# A nanobody against regulatory protein Spx

The surface this nanobody covers on Spx, a regulatory protein from Erysipelotrichales, consists of helices and their connecting loops. It presents a mixture of hydrophobic, polar and charged side chains.

Target sequence: MVKIYTSPGSQSSRKAINWFKENNIPYNEKNIVSTPLEDSDILEIFKRSENGTEDFISTRSKVINETKVDIDSMSLNELMRFIKNNPTVLKRPIMIDDRRFQVGYNAEEIRSFIPR

Starting nanobody: QLQLVESGGGLVQPGGSLRLSCEASGFTFSDAFMGWYRQAPGKQRELVAFIDDYGSTDYADSVKGRFTISRDNAKNTVYLQMNSLRPEDTAIYYCAAFARVDSRLRFYWGKGTPVTVSS

Folding the sequences together gives this model.
């Protein structure tokens, strides 16, 4: 089952959801604005990231630009709390299943989710 | 270098108890999040319990009220107390560590300790 983290107003999130619907691929959507992220959500994202925060944190997000916070200097605890308090710092969509982790919509890469 | 060594697994009857231990070395234990995952035959590894660097805990719904995670930073050890064990708790239990080193996220597994719950 593919889990997809989305937000309102994200065109990339809508494109991804429409692609999964059109291809009849089962998924569970979590709207990160209306539904709080749990520790398990963030730990899975941490586990799957290969390059650290640049894989999943948008440095263009409002809170980062306005506060000038240095996420690279945060402890692991501070980072988890920061994301839970400011879920819109996450890049969207984030798509996860047992074998795949993809951040952002890419029409070519998303095809890796087609069952074999 | 970095090591996670689990112990305390074994065979136990339903309703019984086991206490798993995981001794860690090669990283700053007090700064790490520690956790226990399990993998039953034919299933994926799943998070069972986790404890952050301040001692705050969280549990999978299937084990809440029966399992307790704790840590002893002086001994670089994390524990999982498993009570009221059921056959569906049968799995290999893996110690895990989440650490941040030089701004990078690092995730480590132990080798696992088997737990069998059966009559």
């Amino acid at each position: 089952m593919v889990k997809i983290y989305t937000s309102p107003g994200s065109q990339s999130s809508r494109k991804a959801i429409n692609w999964f619907k059109e291809n009849n691929i089962p998924y569970n959507e979590k709207n990160i604005v209306s539904t709080p992220l749990e520790d398990s959500d963030i730990l899975e994202i941490f586990k799957r990231s290969e390059n650290g925060t640049e894989d999943f944190i948008s440095t263009r997000s409002k809170v980062i630009n306005e506060t000038k916070v240095d996420i690279d200097s945060m402890s692991l605890n501070e980072l988890m709390r920061f994301i839970k308090n400011n879920p819109t710092v996450l890049k969207r969509p984030i798509m996860i299943d047992d074998r795949r982790f993809q951040v952002g919509y890419n029409a070519e890469e998303i095809r890796s989710f087609i069952p074999r | 270098q970095l090591q996670l060594v689990e112990s305390g697994g074994g065979l136990v009857q339903p309703g019984g108890s086991l206490r798993l231990s995981c001794e860690a070395s090669g990283f700053t234990f007090s700064d790490a999040f520690m956790g226990w995952y399990r993998q039953a035959p034919g299933k994926q590894r799943e998070l069972v319990a986790f404890i952050d660097d301040y001692g705050s805990t969280d549990y999978a719904d299937s084990v809440k009220g029966r399992f307790t995670i704790s840590r002893d930073n002086a001994k670089n050890t994390v524990y999982l107390q498993m009570n009221s064990l059921r056959p569906e708790d049968t799995a290999i239990y893996y110690c895990a560590a989440f650490a941040r080193v030089d701004s990078r996220l690092r995730f480590y597994w132990g080798k696992g300790t088997p737990v069998t719950v059966s009559s």

All structures here are computed, and each outcome reflects a prediction about the interface, not a measured affinity. Residues are numbered sequentially along each chain, with no antibody numbering scheme. Mutations are always in the binder, and Spx residues are marked as the target's. Each variant is compared with the parent sequence, the best design so far, and its mutations are kept only where stated.

## The CDR2 and CDR3 loops

What does D53T/R104A, which removes a charge from each of CDR2 and CDR3, do?

Result: The variant ranks worse. In the parent sequence, binder D53 hydrogen bonds to target N77, and binder R104 to the backbone of target E50. The variant cannot be placed reliably, so the loss of these bonds is only a possible explanation.

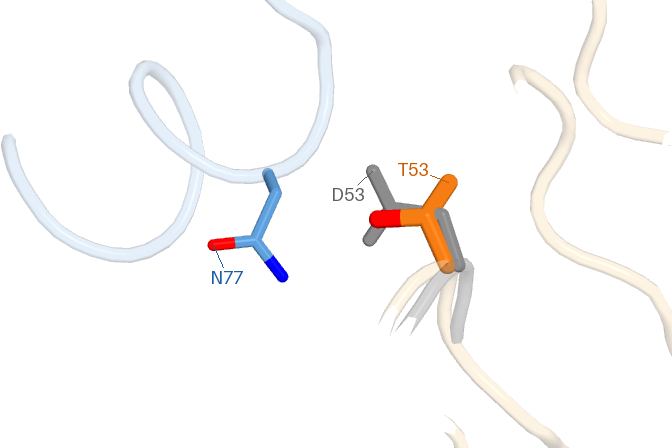
D53T near target N77, with the variant overlaid on the parent's pose; close-ups show old side chains in gray, new ones in orange and target residues in blue. Throughout, dashed lines are the polar contacts of just the one model drawn; the description keeps to bonds found in a majority of the models.

How does T57A/L105I, a smaller side chain in CDR2 and a change of branching in CDR3, fare?

Result: The modelled interface improves, and both mutations are kept. Binder L105 lies against target F46 and F56, whereas I105 lies against target F46 and L76. Binder F98 also gains contact with target K47, though binder D53 loses its hydrogen bond. Isoleucine may fit this hydrophobic patch better, but T57A could contribute despite making no consistent contact.

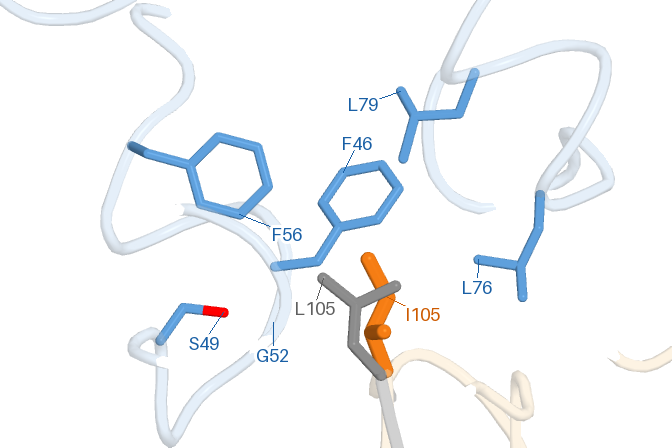
L105I among target F46, F56, L76 and L79.

What follows from D53S/F107W, a small hydroxyl side chain in CDR2 and a larger ring in CDR3?

Result: Predicted affinity increases greatly, making this the parent sequence. Binder S53 restores the hydrogen bond to target N77. Binder W107 still rests on target K47 and adds a hydrogen bond to the backbone of target F46, which tryptophan's ring NH allows and phenylalanine cannot make. The nanobody shifts, bringing its F33 onto target F46 and its L47 and F50 onto target K47, while giving up contacts with target S40 and D98. Either mutation may drive the gain.

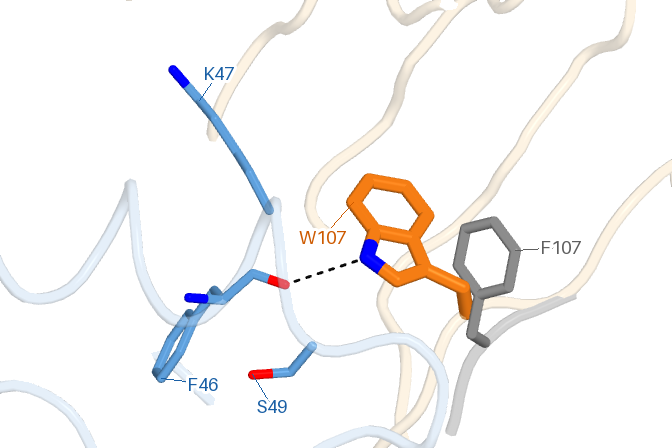
F107W beside target F46, K47 and S49, with the old binder overlaid on the new pose.

What happens with Y54L/I105L, which places leucine in both loops?

Result: The modelled interface deteriorates. Binder L54 lacks the tyrosine's contact with target N77, and binder S53 loses its bond to that residue. At binder position 105, both isomers touch target T53 and L76 and form a backbone hydrogen bond with T53. The contacts therefore suggest that losing the tyrosine ring is the costlier change.

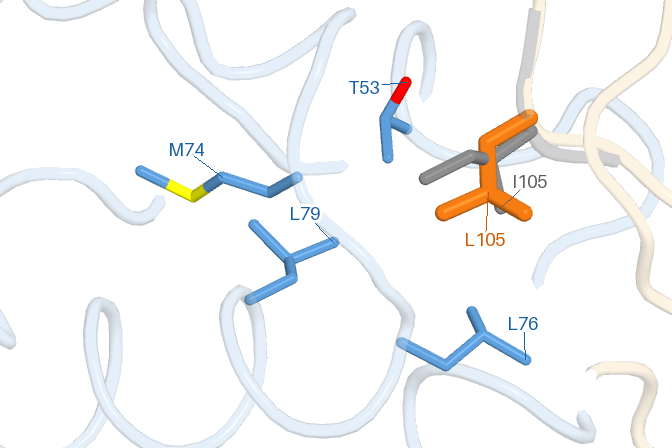
I105L near target T53, M74, L76 and L79.

How does D58Q/R104K, neutralizing a CDR2 acid and exchanging one CDR3 base for another, compare?

Result: This pair is expected to reduce affinity. Binder K104 preserves the arginine's salt bridge to target E54, but the salt bridge from binder D58 to target K47 becomes a neutral hydrogen bond. That target lysine probably prefers a negatively charged partner.

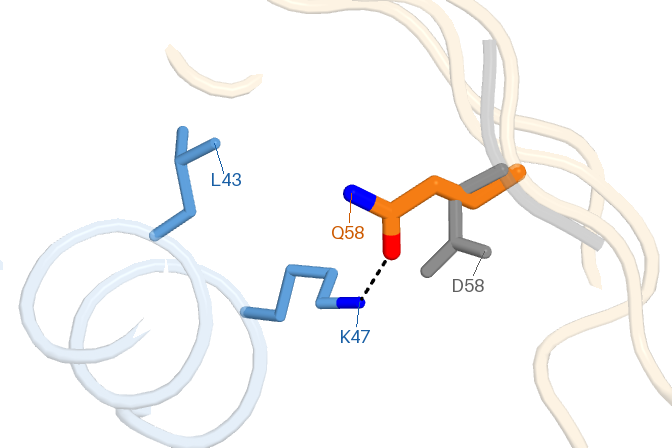
D58Q beside target L43 and K47.

## CDR3 and the target's loops

Does adding a hydroxyl to CDR3 with A99T matter?

Result: The ranking is essentially unchanged. Neither alanine nor threonine makes a lasting contact with Spx. Binder R106 gains a contact with target N51, without evident benefit.

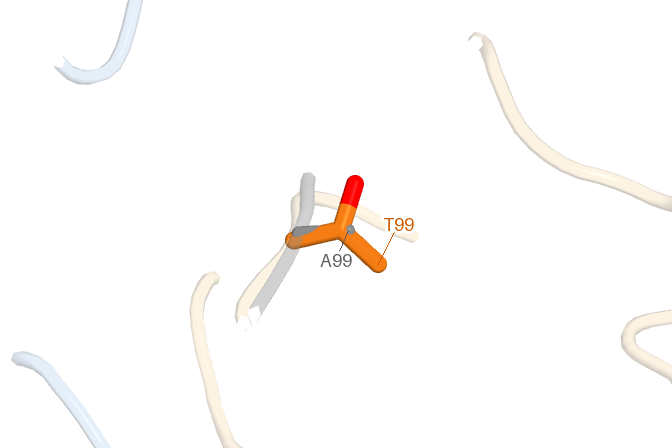
A99T, with no target residue near enough to be drawn.

What is the effect of D31Y/R106T, which removes charges from CDR1 and CDR3?

Result: The variant is far less likely to bind, by the model. Binder residue 31 only grazes target L76, before and after. Binder R106 brushes target E50, N51 and G52, while T106 hydrogen bonds to the backbone of target E50 and G52. These contacts do not explain the drop, and they show that new hydrogen bonds are no guarantee of a gain.

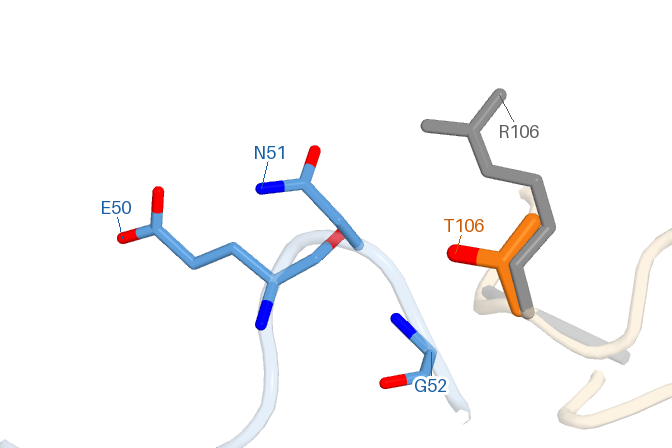
R106T alongside target E50, N51 and G52.

What if R104Y/R106H replaces two CDR3 arginines with rings?

Result: Predicted affinity decreases sharply. Binder Y104 loses the salt bridge to target E54 and finds no replacement, while binder H106 only skims target N51 and G52. The missing charge pair is a plausible cause, although both variants lacking R106 do badly, so that arginine may matter more than its contacts suggest.

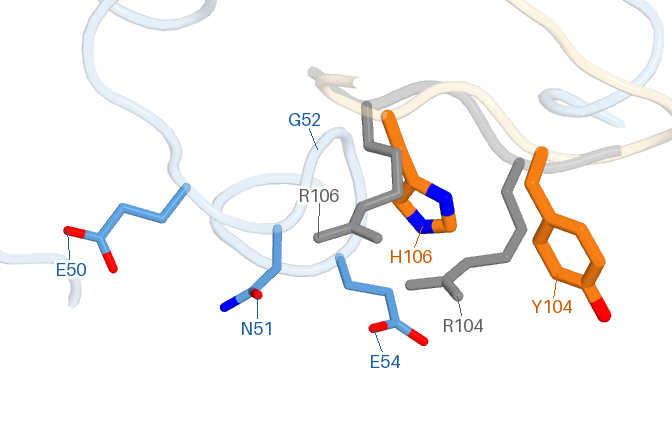
R104Y and R106H near target E50, N51, G52 and E54.

How does R100N, a short neutral amide in place of another CDR3 arginine, fare?

Result: It ranks better and joins the parent sequence. Binder R100 hydrogen bonds to the backbone of target I71, D72 and M74 and leans on target D72 and S73. N100 keeps just the bonds to target D72 and M74. Elsewhere, binder framework residue Y37 gains a bond to the backbone of target K47, binder R106 meets target N51, and binder I105 trades target L76 for L79. A compact amide may satisfy this stretch of backbone while letting the rest of the nanobody settle.

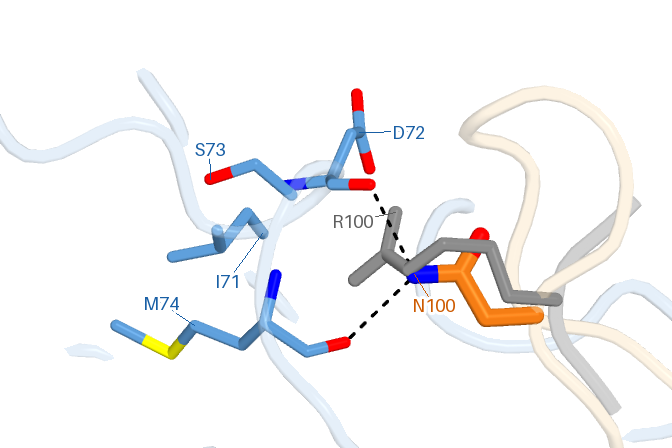
R100N beside target I71, D72, S73 and M74.

## Around target F46, K47 and L76

What does F98I/W107H, altering two aromatic residues of CDR3, do?

Result: The variant ranks far worse. In the parent sequence, binder F98 sits against target F46, G52 and L76, while binder W107 bonds to the backbone of target F46 and covers target K47 and E50. The variant has no dependable pose, so the damage cannot be traced to particular contacts.

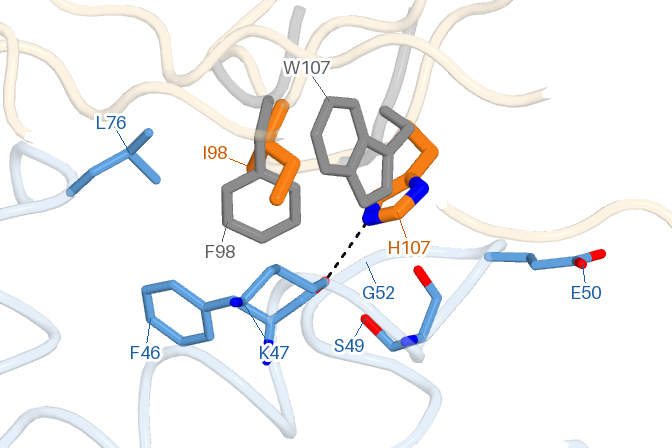
F98I and W107H with target F46, K47, E50, G52 and L76.

And F98I/W107F, with phenylalanine in place of that histidine?

Result: The modelled interface deteriorates severely. Binder I98 touches target L43, F46 and L76 but misses G52, and binder F107 retains only the contact with target K47. The nanobody moves, its Y37, L47 and F50 lose their contacts with target K47, and its D58 ends up near the like-charged target D39. The two original rings appear to help set the whole orientation.

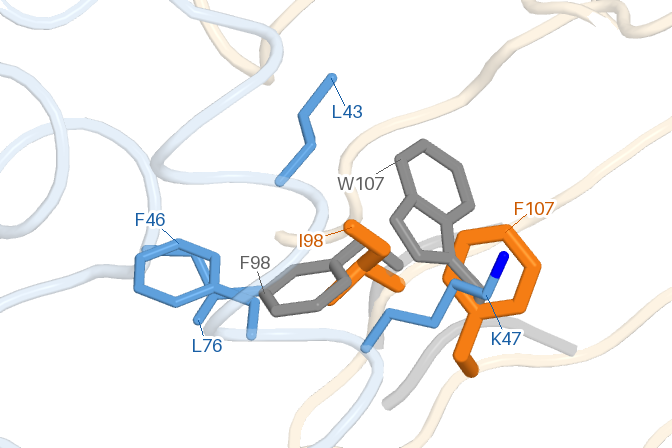
F98I and W107F near target L43, F46, K47 and L76, with the old binder overlaid on the new pose.

What comes of D52T/W107R, removing a CDR2 acid and adding a CDR3 base?

Result: Predicted affinity stays about level. Binder R107 gives up the tryptophan's packing but hydrogen bonds to the backbone of target F46, K47 and S49. Binder T52 picks up a contact with target L43 as binder F50 loses one. Arginine's hydrogen-bond donors may compensate for the ring, though T52 could also help.

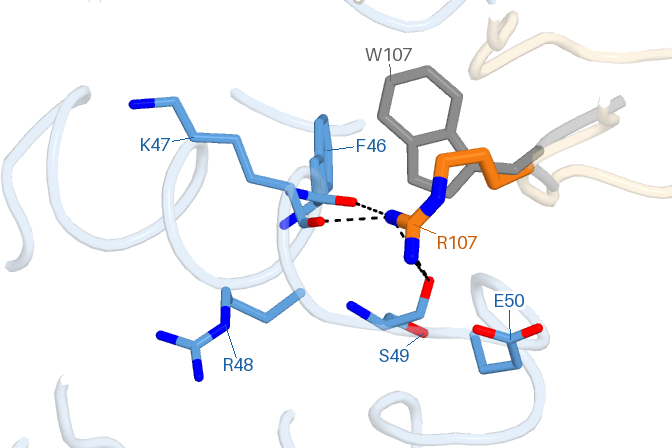
W107R beside target F46, K47, R48, S49 and E50.

What does W107F do alone?

Result: It is expected to reduce affinity. Phenylalanine stays on target K47 but loses the backbone bond to target F46 and the contact with target E50, suggesting that a plain aromatic ring is not enough here. The decline is smaller than with F98I/W107F, which implies that F98I adds its own cost in that pair.

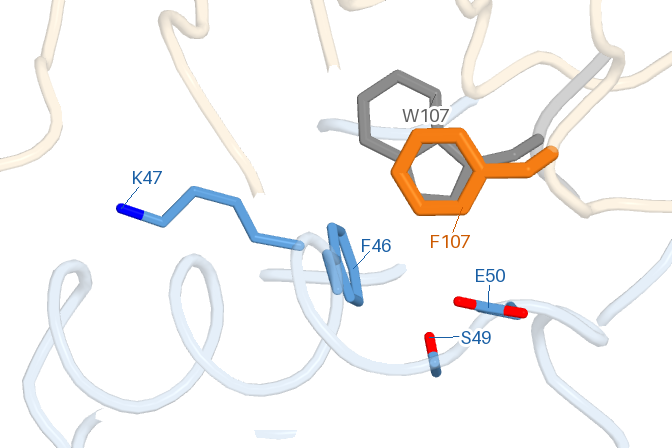
W107F near target F46, K47, S49 and E50.

How does N100K/W107D, introducing opposite charges into CDR3, compare?

Result: By the model, binding becomes much less likely. Binder K100 bonds to the backbone of target I71, D72 and M74 and reaches target L76 and L79, but binder D107 keeps none of the tryptophan's contacts. The pose changes, and binder F33 leaves target L43 and F46. Aspartate is the likelier culprit, being short and unable to donate to a backbone carbonyl, although the lysine is not tested alone.

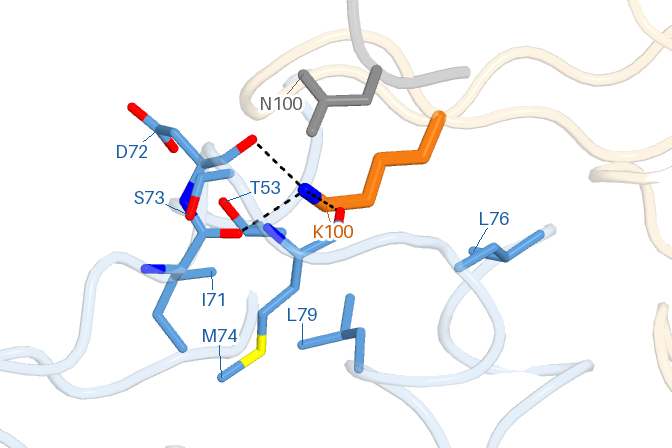
N100K among target I71, D72, M74, L76 and L79.

What happens when F98L/A99L puts adjacent leucines in CDR3?

Result: The variant ranks much worse. Binder L98 holds target L76 but loses target F46 and G52, and binder L99 scarcely reaches target L76. As the nanobody shifts, its F33 leaves target F46, and its Y37 and F50 lose target K47. Hydrophobicity alone seems not to replace the flat ring of F98, though the added bulk next door may share the blame.

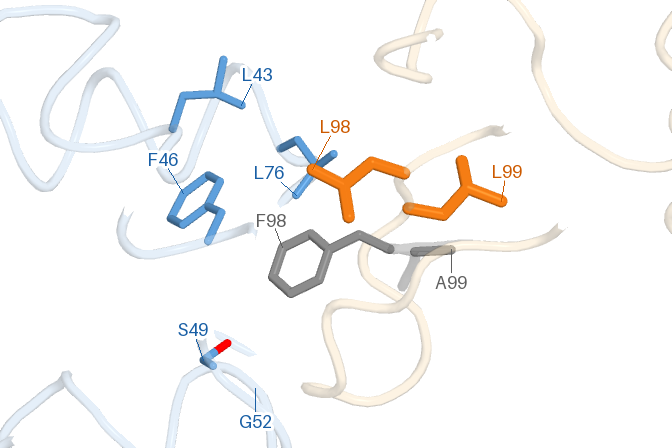
F98L and A99L near target L43, F46, G52 and L76.

What is the effect of D52K/S103Y, a charge reversal in CDR2 and a new ring in CDR3?

Result: The modelled interface is about as good as before. Binder K52 reaches target L43, where the aspartate has no regular partner. Binder Y103 lies against target D72 and S73, whereas the serine only brushes D72. The added contact brings no net gain.

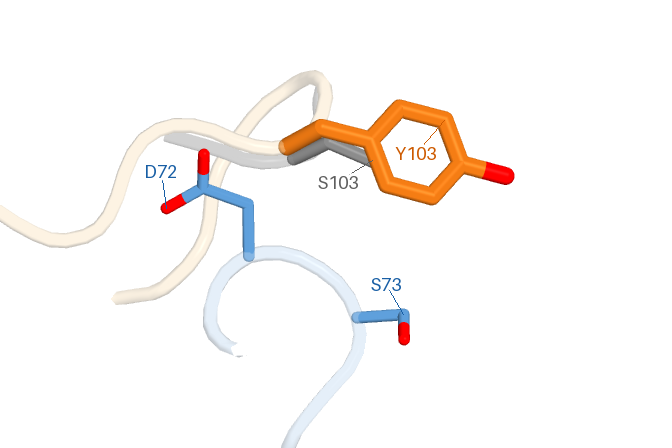
S103Y beside target D72 and S73.

How does F98T/N100L, making one CDR3 position polar and another hydrophobic, fare?

Result: Predicted affinity decreases steeply. Binder T98 retains only a glancing contact with target L76. Binder L100 touches that same leucine, but its side chain cannot bond to the backbone of target D72 and M74. The nanobody shifts, taking its F33 off target L43 and F46 and bringing its D58 near target D39. Both mutations plausibly contribute.

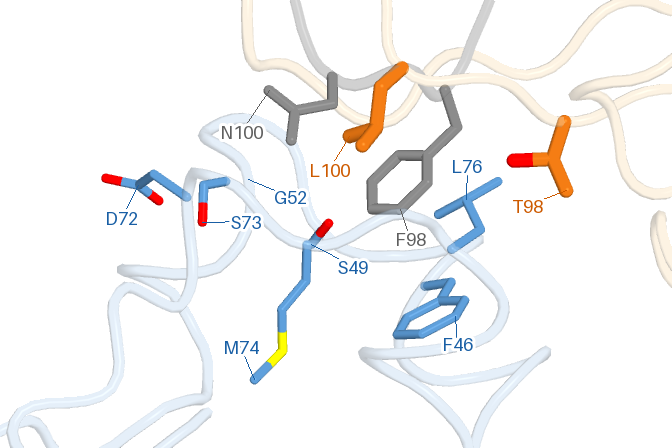
F98T and N100L with target F46, G52, D72, M74 and L76.

## The whole interface

The best design carries D53S/T57A/R100N/L105I/F107W. It ranks far better than the starting nanobody, and its interface is predicted with confidence.

Final sequence: QLQLVESGGGLVQPGGSLRLSCEASGFTFSDAFMGWYRQAPGKQRELVAFIDSYGSADYADSVKGRFTISRDNAKNTVYLQMNSLRPEDTAIYYCAAFANVDSRIRWYWGKGTPVTVSS

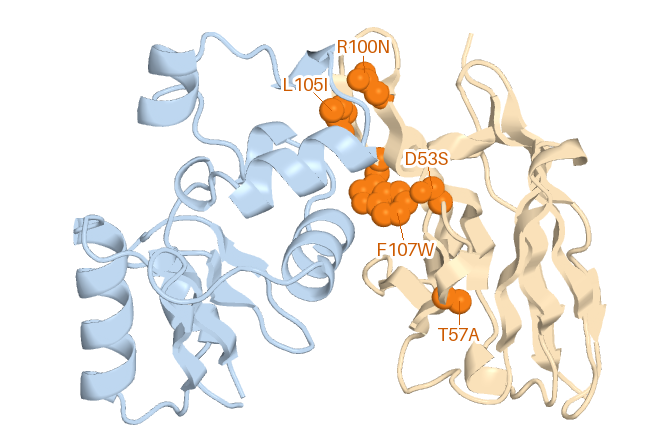
The final complex, with the target in pale blue, the binder in pale orange and side chains that differ from the start as orange spheres.

The predictions favor a hydrophobic center, with binder F33, F50 and F98 covering target L43, F46, L76 and M80 between them, and binder I105 against target T53 and L79. At binder position 107 they favor a large side chain that donates a hydrogen bond to the backbone of target F46: tryptophan, or possibly arginine.

Around that center, the model prefers asparagine to arginine at binder position 100, facing the backbone of target D72 and M74. It also favors keeping binder Y54 on target N77 and the salt bridges from binder D58 to target K47 and from binder R104 to target E54. The framework takes part too, with binder Y37 and L47 at target K47 and binder R45 paired with target E50.

The predictions argue against phenylalanine or aspartate at binder position 107, a non-aromatic residue at 98, breaking the salt bridges at 58 and 104, and replacing R106, although most of this evidence comes from paired mutations. Extra contacts at binder positions 52 and 103 bring no predicted advantage.